# Sequence changes in a minibinder against a nucleotidyltransferase domain

The target is a nucleotidyltransferase domain-containing protein from bacterial candidate phyla.

Target sequence: MRTKITKDDGIRIAKELKKLFVKRGYPIKELRIFGSVSRDDTNPQSDIDIAVLCSPFLKTKHDENTQFLLDSKEVDLRIQTICLHPEDLDNKYFGLAQEIKKNGIKI

Starting binder sequence: MSEEEREVVETIRRFAPRIRRYLRRHPSPALTRDFRASFRRSFERQGFSPDALREVDRLLRRIARQ

The two are predicted to dock like this:
Amino acid sequence: MRTKITKDDGIRIAKELKKLFVKRGYPIKELRIFGSVSRDDTNPQSDIDIAVLCSPFLKTKHDENTQFLLDSKEVDLRIQTICLHPEDLDNKYFGLAQEIKKNGIKI
Amino acid sequence: MSEEEREVVETIRRFAPRIRRYLRRHPSPALTRDFRASFRRSFERQGFSPDALREVDRLLRRIARQ
Repeated sequence: MRTKITKDDGIRIAKELKKLFVKRGYPIKELRIFGSVSRDDTNPQSDIDIAVLCSPFLKTKHDENTQFLLDSKEVDLRIQTICLHPEDLDNKYFGLAQEIKKNGIKI
Repeated sequence: MSEEEREVVETIRRFAPRIRRYLRRHPSPALTRDFRASFRRSFERQGFSPDALREVDRLLRRIARQ
């Protein structure tokens, strides 16, 4: 039987992910939950959307997000990550980044 | 495929040893399928074309075979 992810579940899982990233030495500045979990508006098929704000440390942002997404599977298969760099938060034309900045739940 | 899409495919190729290591530690066919679906959703969300999504999935299937 599949159950909804609550906002509290999402926060607990994102904290575990943050602990893993810190343990692995990634230059994490902040994690934020966004999307349906942050609005407490999920169904059993919902992803746990987590923005990972970091200093650049790999060849490309795609590499960084692939590393984060791969590591996230050690915590929960429902996690979906998006890698952000500090300048993304200042880009007013990057709508998702602005939503995360405004409405994301800090972990 | 666009140039950005090709770069992501190359990222997956570079990550093949790490992906293979993860899948070997978790050898369930169901978990492997869920893993591929999760990666597919990530790229679909980034606006990848159907051709690019097929290429990513083809690579992930190859990596899973060892």

All structures and binding changes here come from a model's prediction of each variant's interface, not from measurement.

## Trial 1: Arg18Met/Tyr22Pro/Phe39Met/Arg41Leu

With Arg18Met/Tyr22Pro/Phe39Met/Arg41Leu, the binder is predicted to bind far more weakly than the starting design, which remains the parent sequence. Position 18 loses its hydrogen bond to target Gln67, and position 41 its salt bridge to target Asp47. Pro22 gives up the tyrosine's packing against target Leu70 and Lys73 and may distort the first helix. Met39 still meets target Leu69 and Leu70.

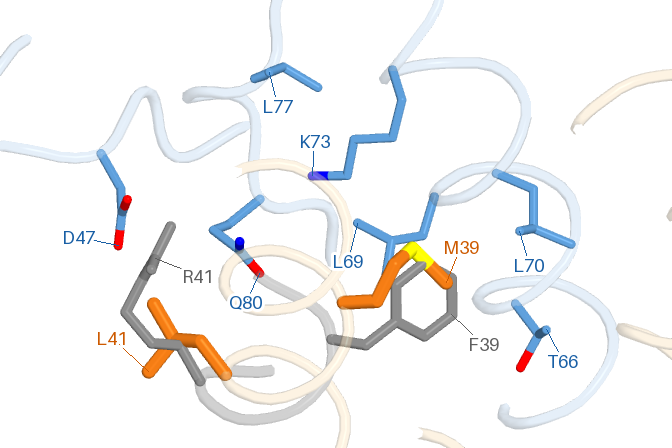
Phe39Met and Arg41Leu (old side chains gray, new ones orange) with target Asp47, Leu69, Leu70 and Gln80 (blue). In every panel, a dashed line is a polar contact in that particular model; the text goes by what most predictions agree on, which may be fewer bonds.

## Trial 2: Ile12Leu/Ile19Ala/Arg41Lys/Arg45Tyr

Ile12Leu/Ile19Ala/Arg41Lys/Arg45Tyr reduces predicted binding. The small Ala19 hardly reaches target Leu70, which isoleucine covers. Lys41 preserves the salt bridge to target Asp47, while Tyr45 trades one with target Asp49 for a hydrogen bond and lies against target Phe34, Ile82 and Leu96. Poorer packing along the first helix may outweigh these gains, but no change is isolated.

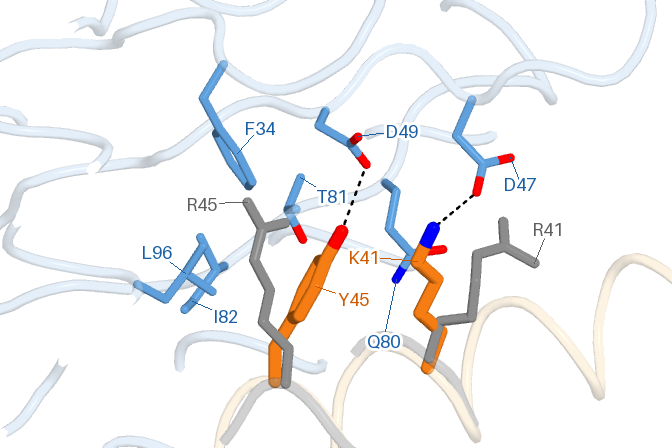
Arg45Tyr and Arg41Lys near target Phe34, Asp47 and Asp49, with the old binder laid onto the new pose.

## Trial 3: Ile19Val/Arg25Tyr/Asp34Arg/Arg41His

The modelled interaction gets much weaker with Ile19Val/Arg25Tyr/Asp34Arg/Arg41His. Shortening residue 19 again loosens contact with target Leu70. Tyr25 loses the salt bridge to target Glu74, His41 makes a hydrogen bond in place of the bridge to target Asp47, and Arg34 brings positive charge near target Arg2. Any of these could contribute.

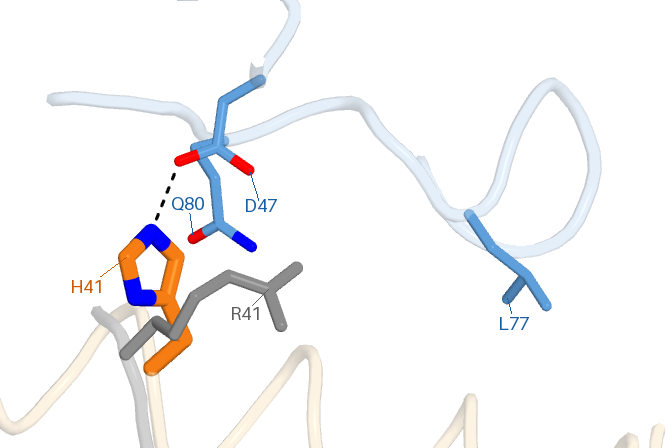
Arg41His with target Asp47, Leu77 and Gln80.

## Trial 4: Val8Ile

Val8Ile leaves predicted binding essentially unchanged, and the parent sequence stays. Valine in the first helix rests against target His62, whereas isoleucine finds no lasting partner. Binder Thr11 now meets that histidine, which may compensate.

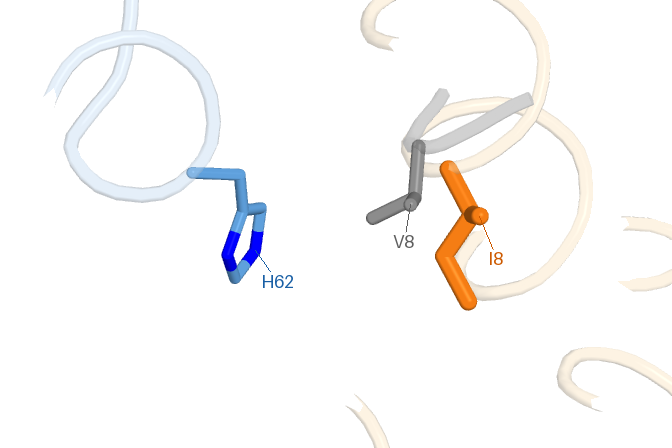
Val8Ile with target His62.

## Trial 5: Phe15Met/Arg25His/Ser38Tyr/Arg41Gly

Phe15Met/Arg25His/Ser38Tyr/Arg41Gly sharply reduces predicted binding. Met15 lacks phenylalanine's contact with target Asp63, while His25 and Gly41 remove salt bridges to target Glu74 and Asp47. Tyr38 spreads across target Leu69, Lys73, Leu77 and Arg78 but sacrifices serine's side-chain hydrogen bonds. The added bulk apparently cannot offset the combined losses.

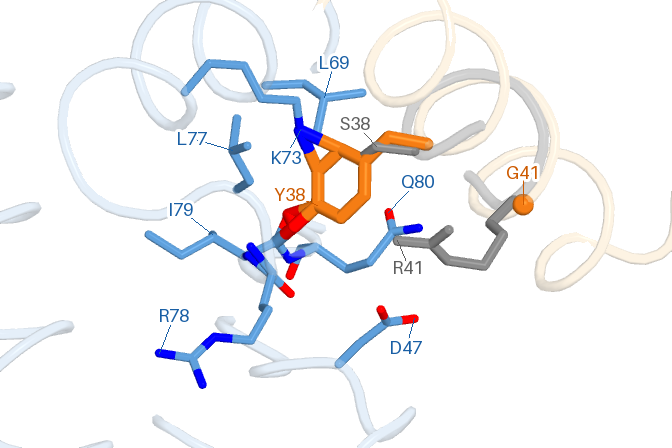
Ser38Tyr and Arg41Gly with target Asp47, Leu69, Lys73 and Gln80.

## Trial 6: Tyr22Ser

The Tyr22Ser variant is predicted to bind more weakly. Tyrosine reaches from the first helix to target Leu70, Lys73 and Glu74, and hydrogen-bonds to the Lys73 backbone. Serine only grazes Leu70. Both carry a hydroxyl, so the ring's reach and surface are probably what matter.

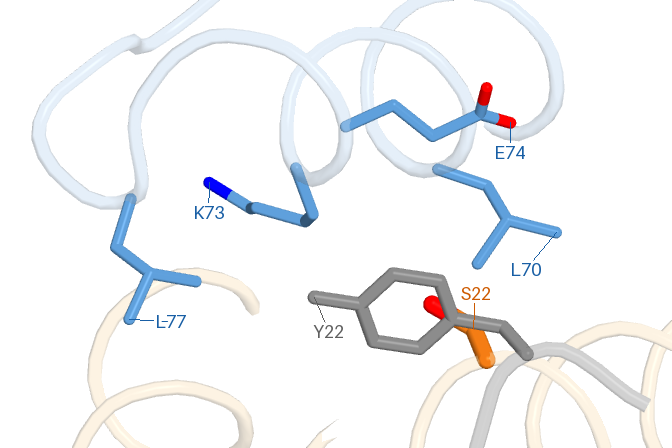
Tyr22Ser with target Leu70, Lys73, Glu74 and Leu77.

## Trial 7: Glu4Arg

Predicted binding is about the same after Glu4Arg, which is not kept. Glutamate, near the binder's N-terminus, touches and hydrogen-bonds to target His62, while arginine only brushes it. Tolerance of a charge reversal suggests that this contact contributes little.

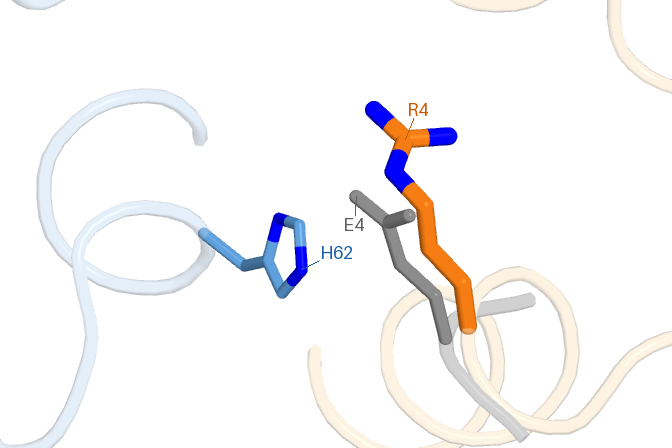
Glu4Arg with target His62.

## Trial 8: Arg25Leu

Arg25Leu makes no clear difference to the modelled interaction and is set aside. The salt bridge from the first helix to target Glu74 disappears, and leucine makes no stable contact. Salt bridges open to water often add little, which may be the case here.

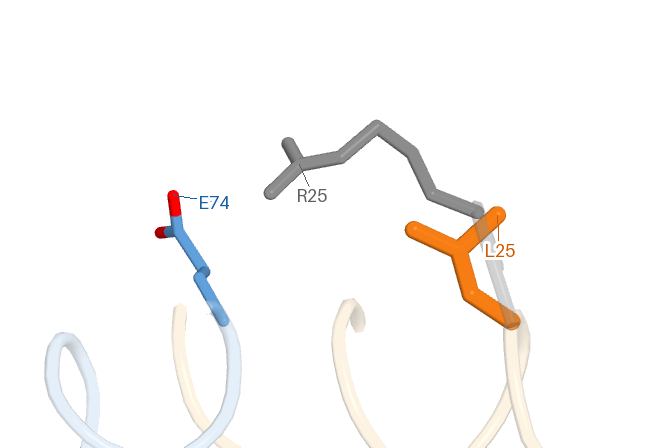
Arg25Leu with target Glu74.

## Trial 9: Glu4Asp/Thr11Ile/Arg18His/Arg45Glu

Glu4Asp/Thr11Ile/Arg18His/Arg45Glu makes the modelled interaction far weaker. Ile11 still sits against target Asp63 and Thr66 but lacks the hydroxyl that bonds to Asp63. Asp4 and His18 lose hydrogen bonds to target His62 and Gln67, and Glu45 places negative charge near target Asp47 and Asp49. The trial cannot separate these effects.

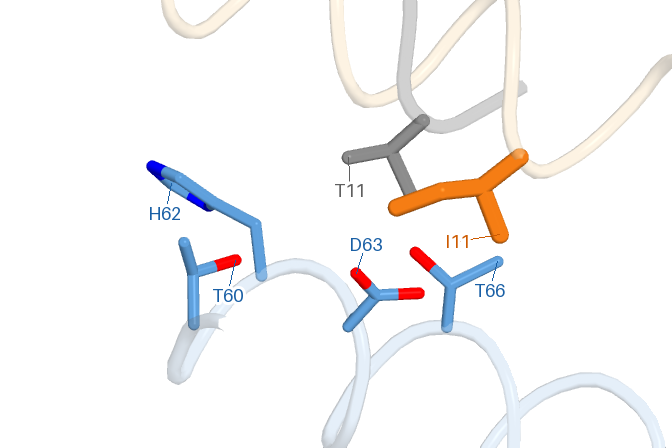
Thr11Ile with target Thr60, His62, Asp63 and Thr66.

## Trial 10: Ser38Tyr

On its own, Ser38Tyr greatly reduces predicted binding. Serine in the second helix hydrogen-bonds to target Lys73 and Gln80, and its backbone also bonds to Gln80. Tyrosine replaces all this with a contact to target Leu69. The site seems to need a small polar residue, and this change may explain much of the loss in trial 5.

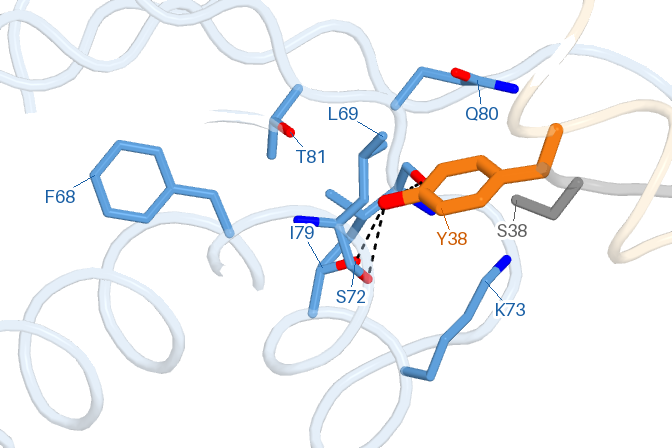
Ser38Tyr with target Leu69, Lys73 and Gln80.

## Trial 11: Arg45Glu

Arg45Glu alone improves predicted binding, and this variant becomes the parent sequence. Glutamate in the second helix touches target Leu96, but turns the salt bridge with target Asp49 into a pairing of like charges. Elsewhere, binder Thr11 and Phe15 gain contacts with target His62 and Leu70, though both also appear in variants predicted to be weaker. The contacts do not readily explain the gain.

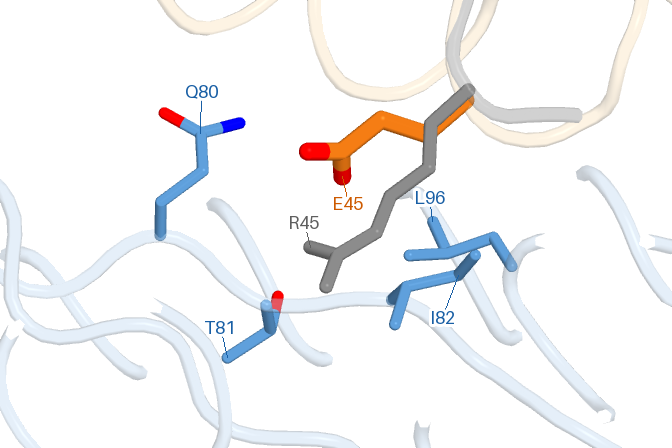
Arg45Glu near target Ile82 and Leu96, with the old binder laid onto the new pose.

## Trial 12: Glu4His/Phe15His/Tyr22Asn/Glu45Asp

Against the new parent sequence, Glu4His/Phe15His/Tyr22Asn/Glu45Asp is predicted to bind far more weakly. Phe15 spans target Asp63, Thr66, Gln67 and Leu70, but histidine retains only Leu70. Asn22 meets target Glu74 instead of Lys73, and Asp45 leaves target Leu96 and lies near target Asp47. The binder also shifts on the target, perhaps because it loses large aromatic surfaces together.

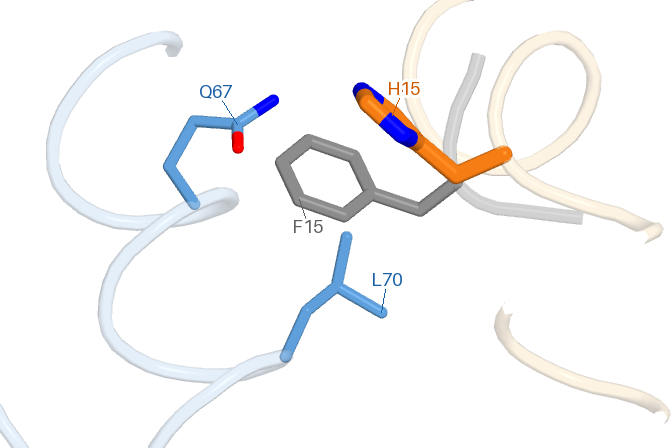
Phe15His near target Gln67 and Leu70, with the old binder laid onto the new pose.

## Trial 13: Phe39Met/Ser42Asn/Glu45Arg/Leu59Arg

The modelled interaction gets stronger with Phe39Met/Ser42Asn/Glu45Arg/Leu59Arg, and all four changes enter the parent sequence. Where Ser42 only skims the surface, asparagine reaches target Leu69 and hydrogen-bonds to target Gln80 and the Thr81 backbone. Its longer amide side chain seems well suited to this target strand.

The restored Arg45 pairs with target Asp49 and now lies along target Phe34, Ile82 and Leu96. Met39 keeps contact with target Leu69, while Arg59, in the third helix, has no lasting target partner. No single change can take the credit.

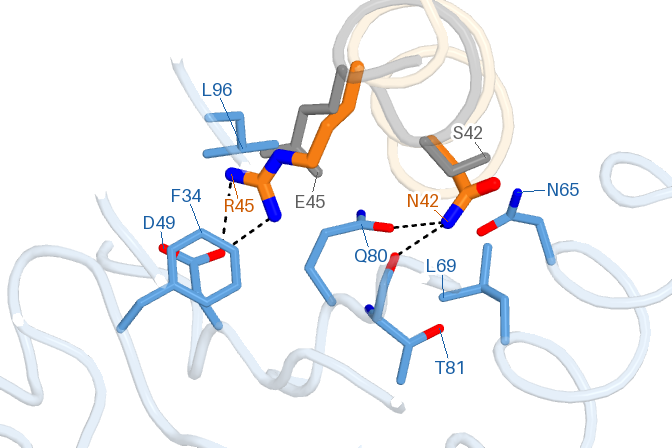
Glu45Arg and Ser42Asn with target Phe34, Asp49, Gln80 and Thr81.

## Trial 14: Tyr22Phe/Thr32Val/Asp34Ser/Arg36Met

Tyr22Phe/Thr32Val/Asp34Ser/Arg36Met leaves predicted binding about level and is not carried forward. Phe22 keeps the contact with target Lys73 and adds Leu77, consistent with the ring mattering more than the hydroxyl. Positions 32, 34 and 36, in the second helix, make no steady contact with the target before or after.

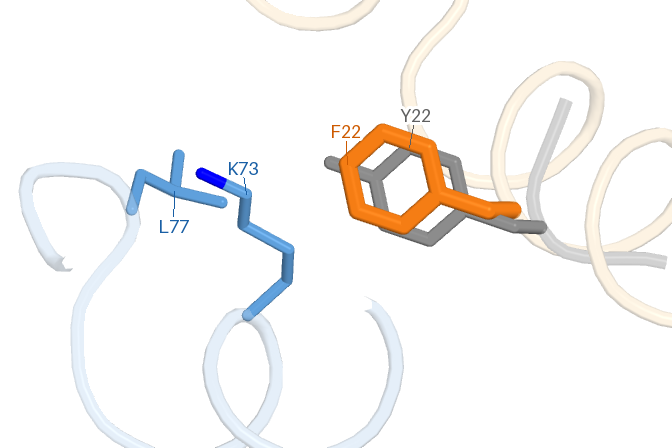
Tyr22Phe with target Lys73 and Leu77.

## Trial 15: Phe15Asn

With Phe15Asn, predicted binding is roughly unchanged, so the parent sequence stands. Asparagine gives up much of the ring's packing but stays against target Thr66 and hydrogen-bonds to target Asp63, while binder Thr11 loses its own bond to that aspartate. An aromatic residue at 15 appears dispensable in this background.

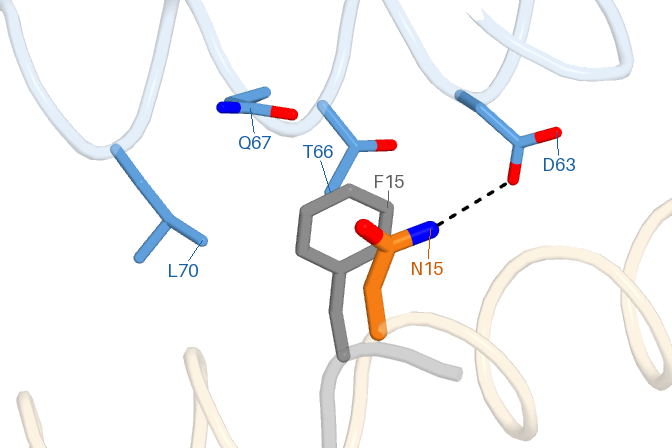
Phe15Asn with target Asp63, Thr66, Gln67 and Leu70.

## Trial 16: Met39Phe

The reversion Met39Phe weakens the modelled interaction, so methionine stays. Phenylalanine touches target Leu70 as well as Leu69, while binder Phe15 loses its contact with Leu70. Flexible methionine may fit better among its neighbours. This isolates a benefit of Met39 in the current parent sequence, even though the same residue accompanies a large predicted loss in trial 1.

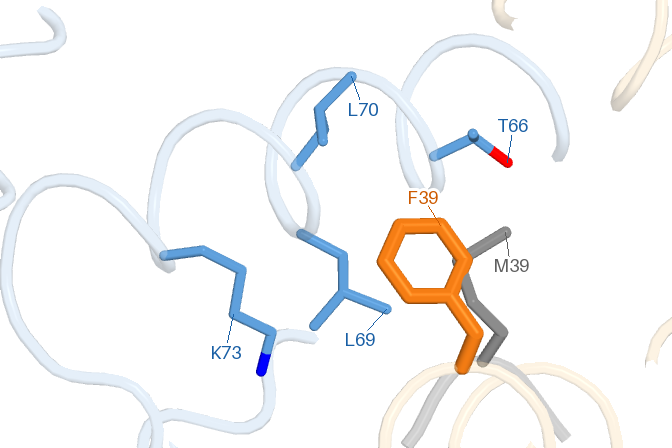
Met39Phe with target Thr66, Leu69, Leu70 and Lys73.

## Trial 17: Arg18Ile

The Arg18Ile variant is predicted to bind about as tightly as the parent sequence and is not adopted. Arginine hydrogen-bonds to target Gln67, rests on Leu70 and forms salt bridges with Asp71 and Glu74, whereas isoleucine scarcely reaches Leu70. Relief of repulsion from the nearby target Arg24 may offset these losses.

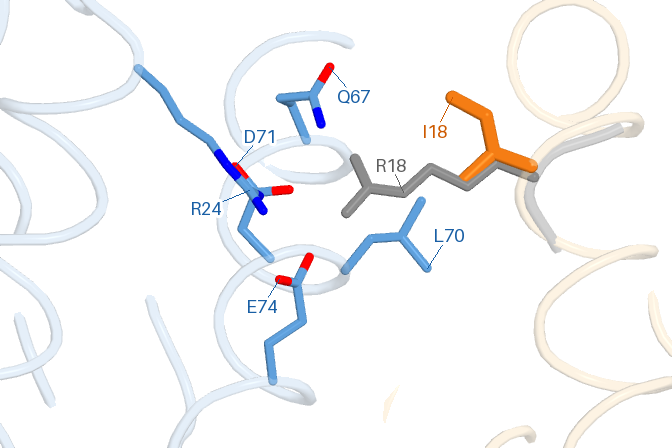
Arg18Ile with target Arg24, Gln67, Leu70, Asp71 and Glu74.

## Trial 18: Arg18Glu

After Arg18Glu, the modelled interaction holds steady, and arginine is retained. Glutamate keeps the contacts with target Gln67 and Leu70 but loses the salt bridges, and its like-charged neighbour is now target Asp71 instead of Arg24. This patch of mixed charge seems to favor neither sign.

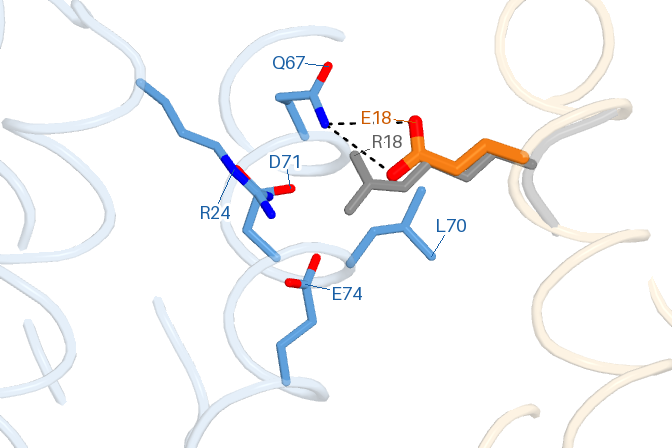
Arg18Glu with target Arg24, Gln67, Leu70, Asp71 and Glu74.

## The resulting design

The best design comes from trial 13 and is predicted to bind far more tightly than the start. Because position 45 returns to arginine, its net changes are Phe39Met/Ser42Asn/Leu59Arg.

Final binder sequence: MSEEEREVVETIRRFAPRIRRYLRRHPSPALTRDFRASMRRNFERQGFSPDALREVDRRLRRIARQ

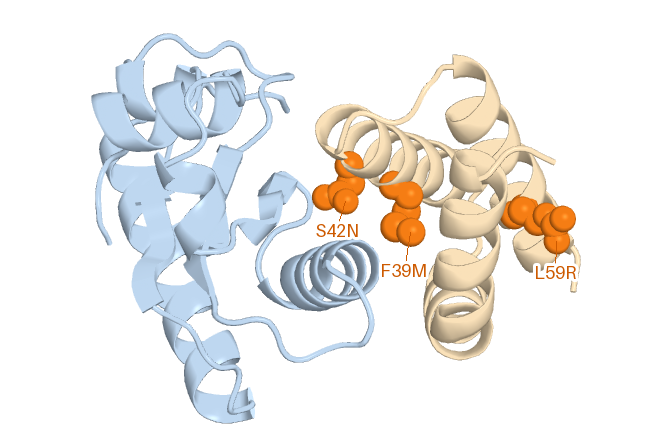
The final complex, with the target pale blue, the binder pale orange and side chains that differ from the start as orange spheres.

## What this target wants from a binder

The predictions favor nonpolar cover for the target helix bearing Leu69, Leu70 and Lys73. On the binder, that means an aromatic ring at 22 and, in the final background, methionine over phenylalanine at 39. Ile19 and Phe35 complete the cover, although position 19 is shortened only alongside other changes and 35 is never varied.

Along the binder's second helix, the predictions favor polar side chains of the right length. The small Ser38, bonded to target Lys73 and Gln80, has the clearest support. The best design also uses Asn42 to reach target Gln80 and Thr81, and Arg41 and Arg45 to pair with target Asp47 and Asp49. Evidence for 41 and 42 comes only from combined changes, and glutamate also does well at 45, so positive charge is not required there.

Binder positions 4, 8, 15, 18 and 25 tolerate the single changes tried, despite their contacts. The predictions argue against bulk at 38, a small residue or proline at 22, and removing several interface hydrogen bonds and salt bridges at once.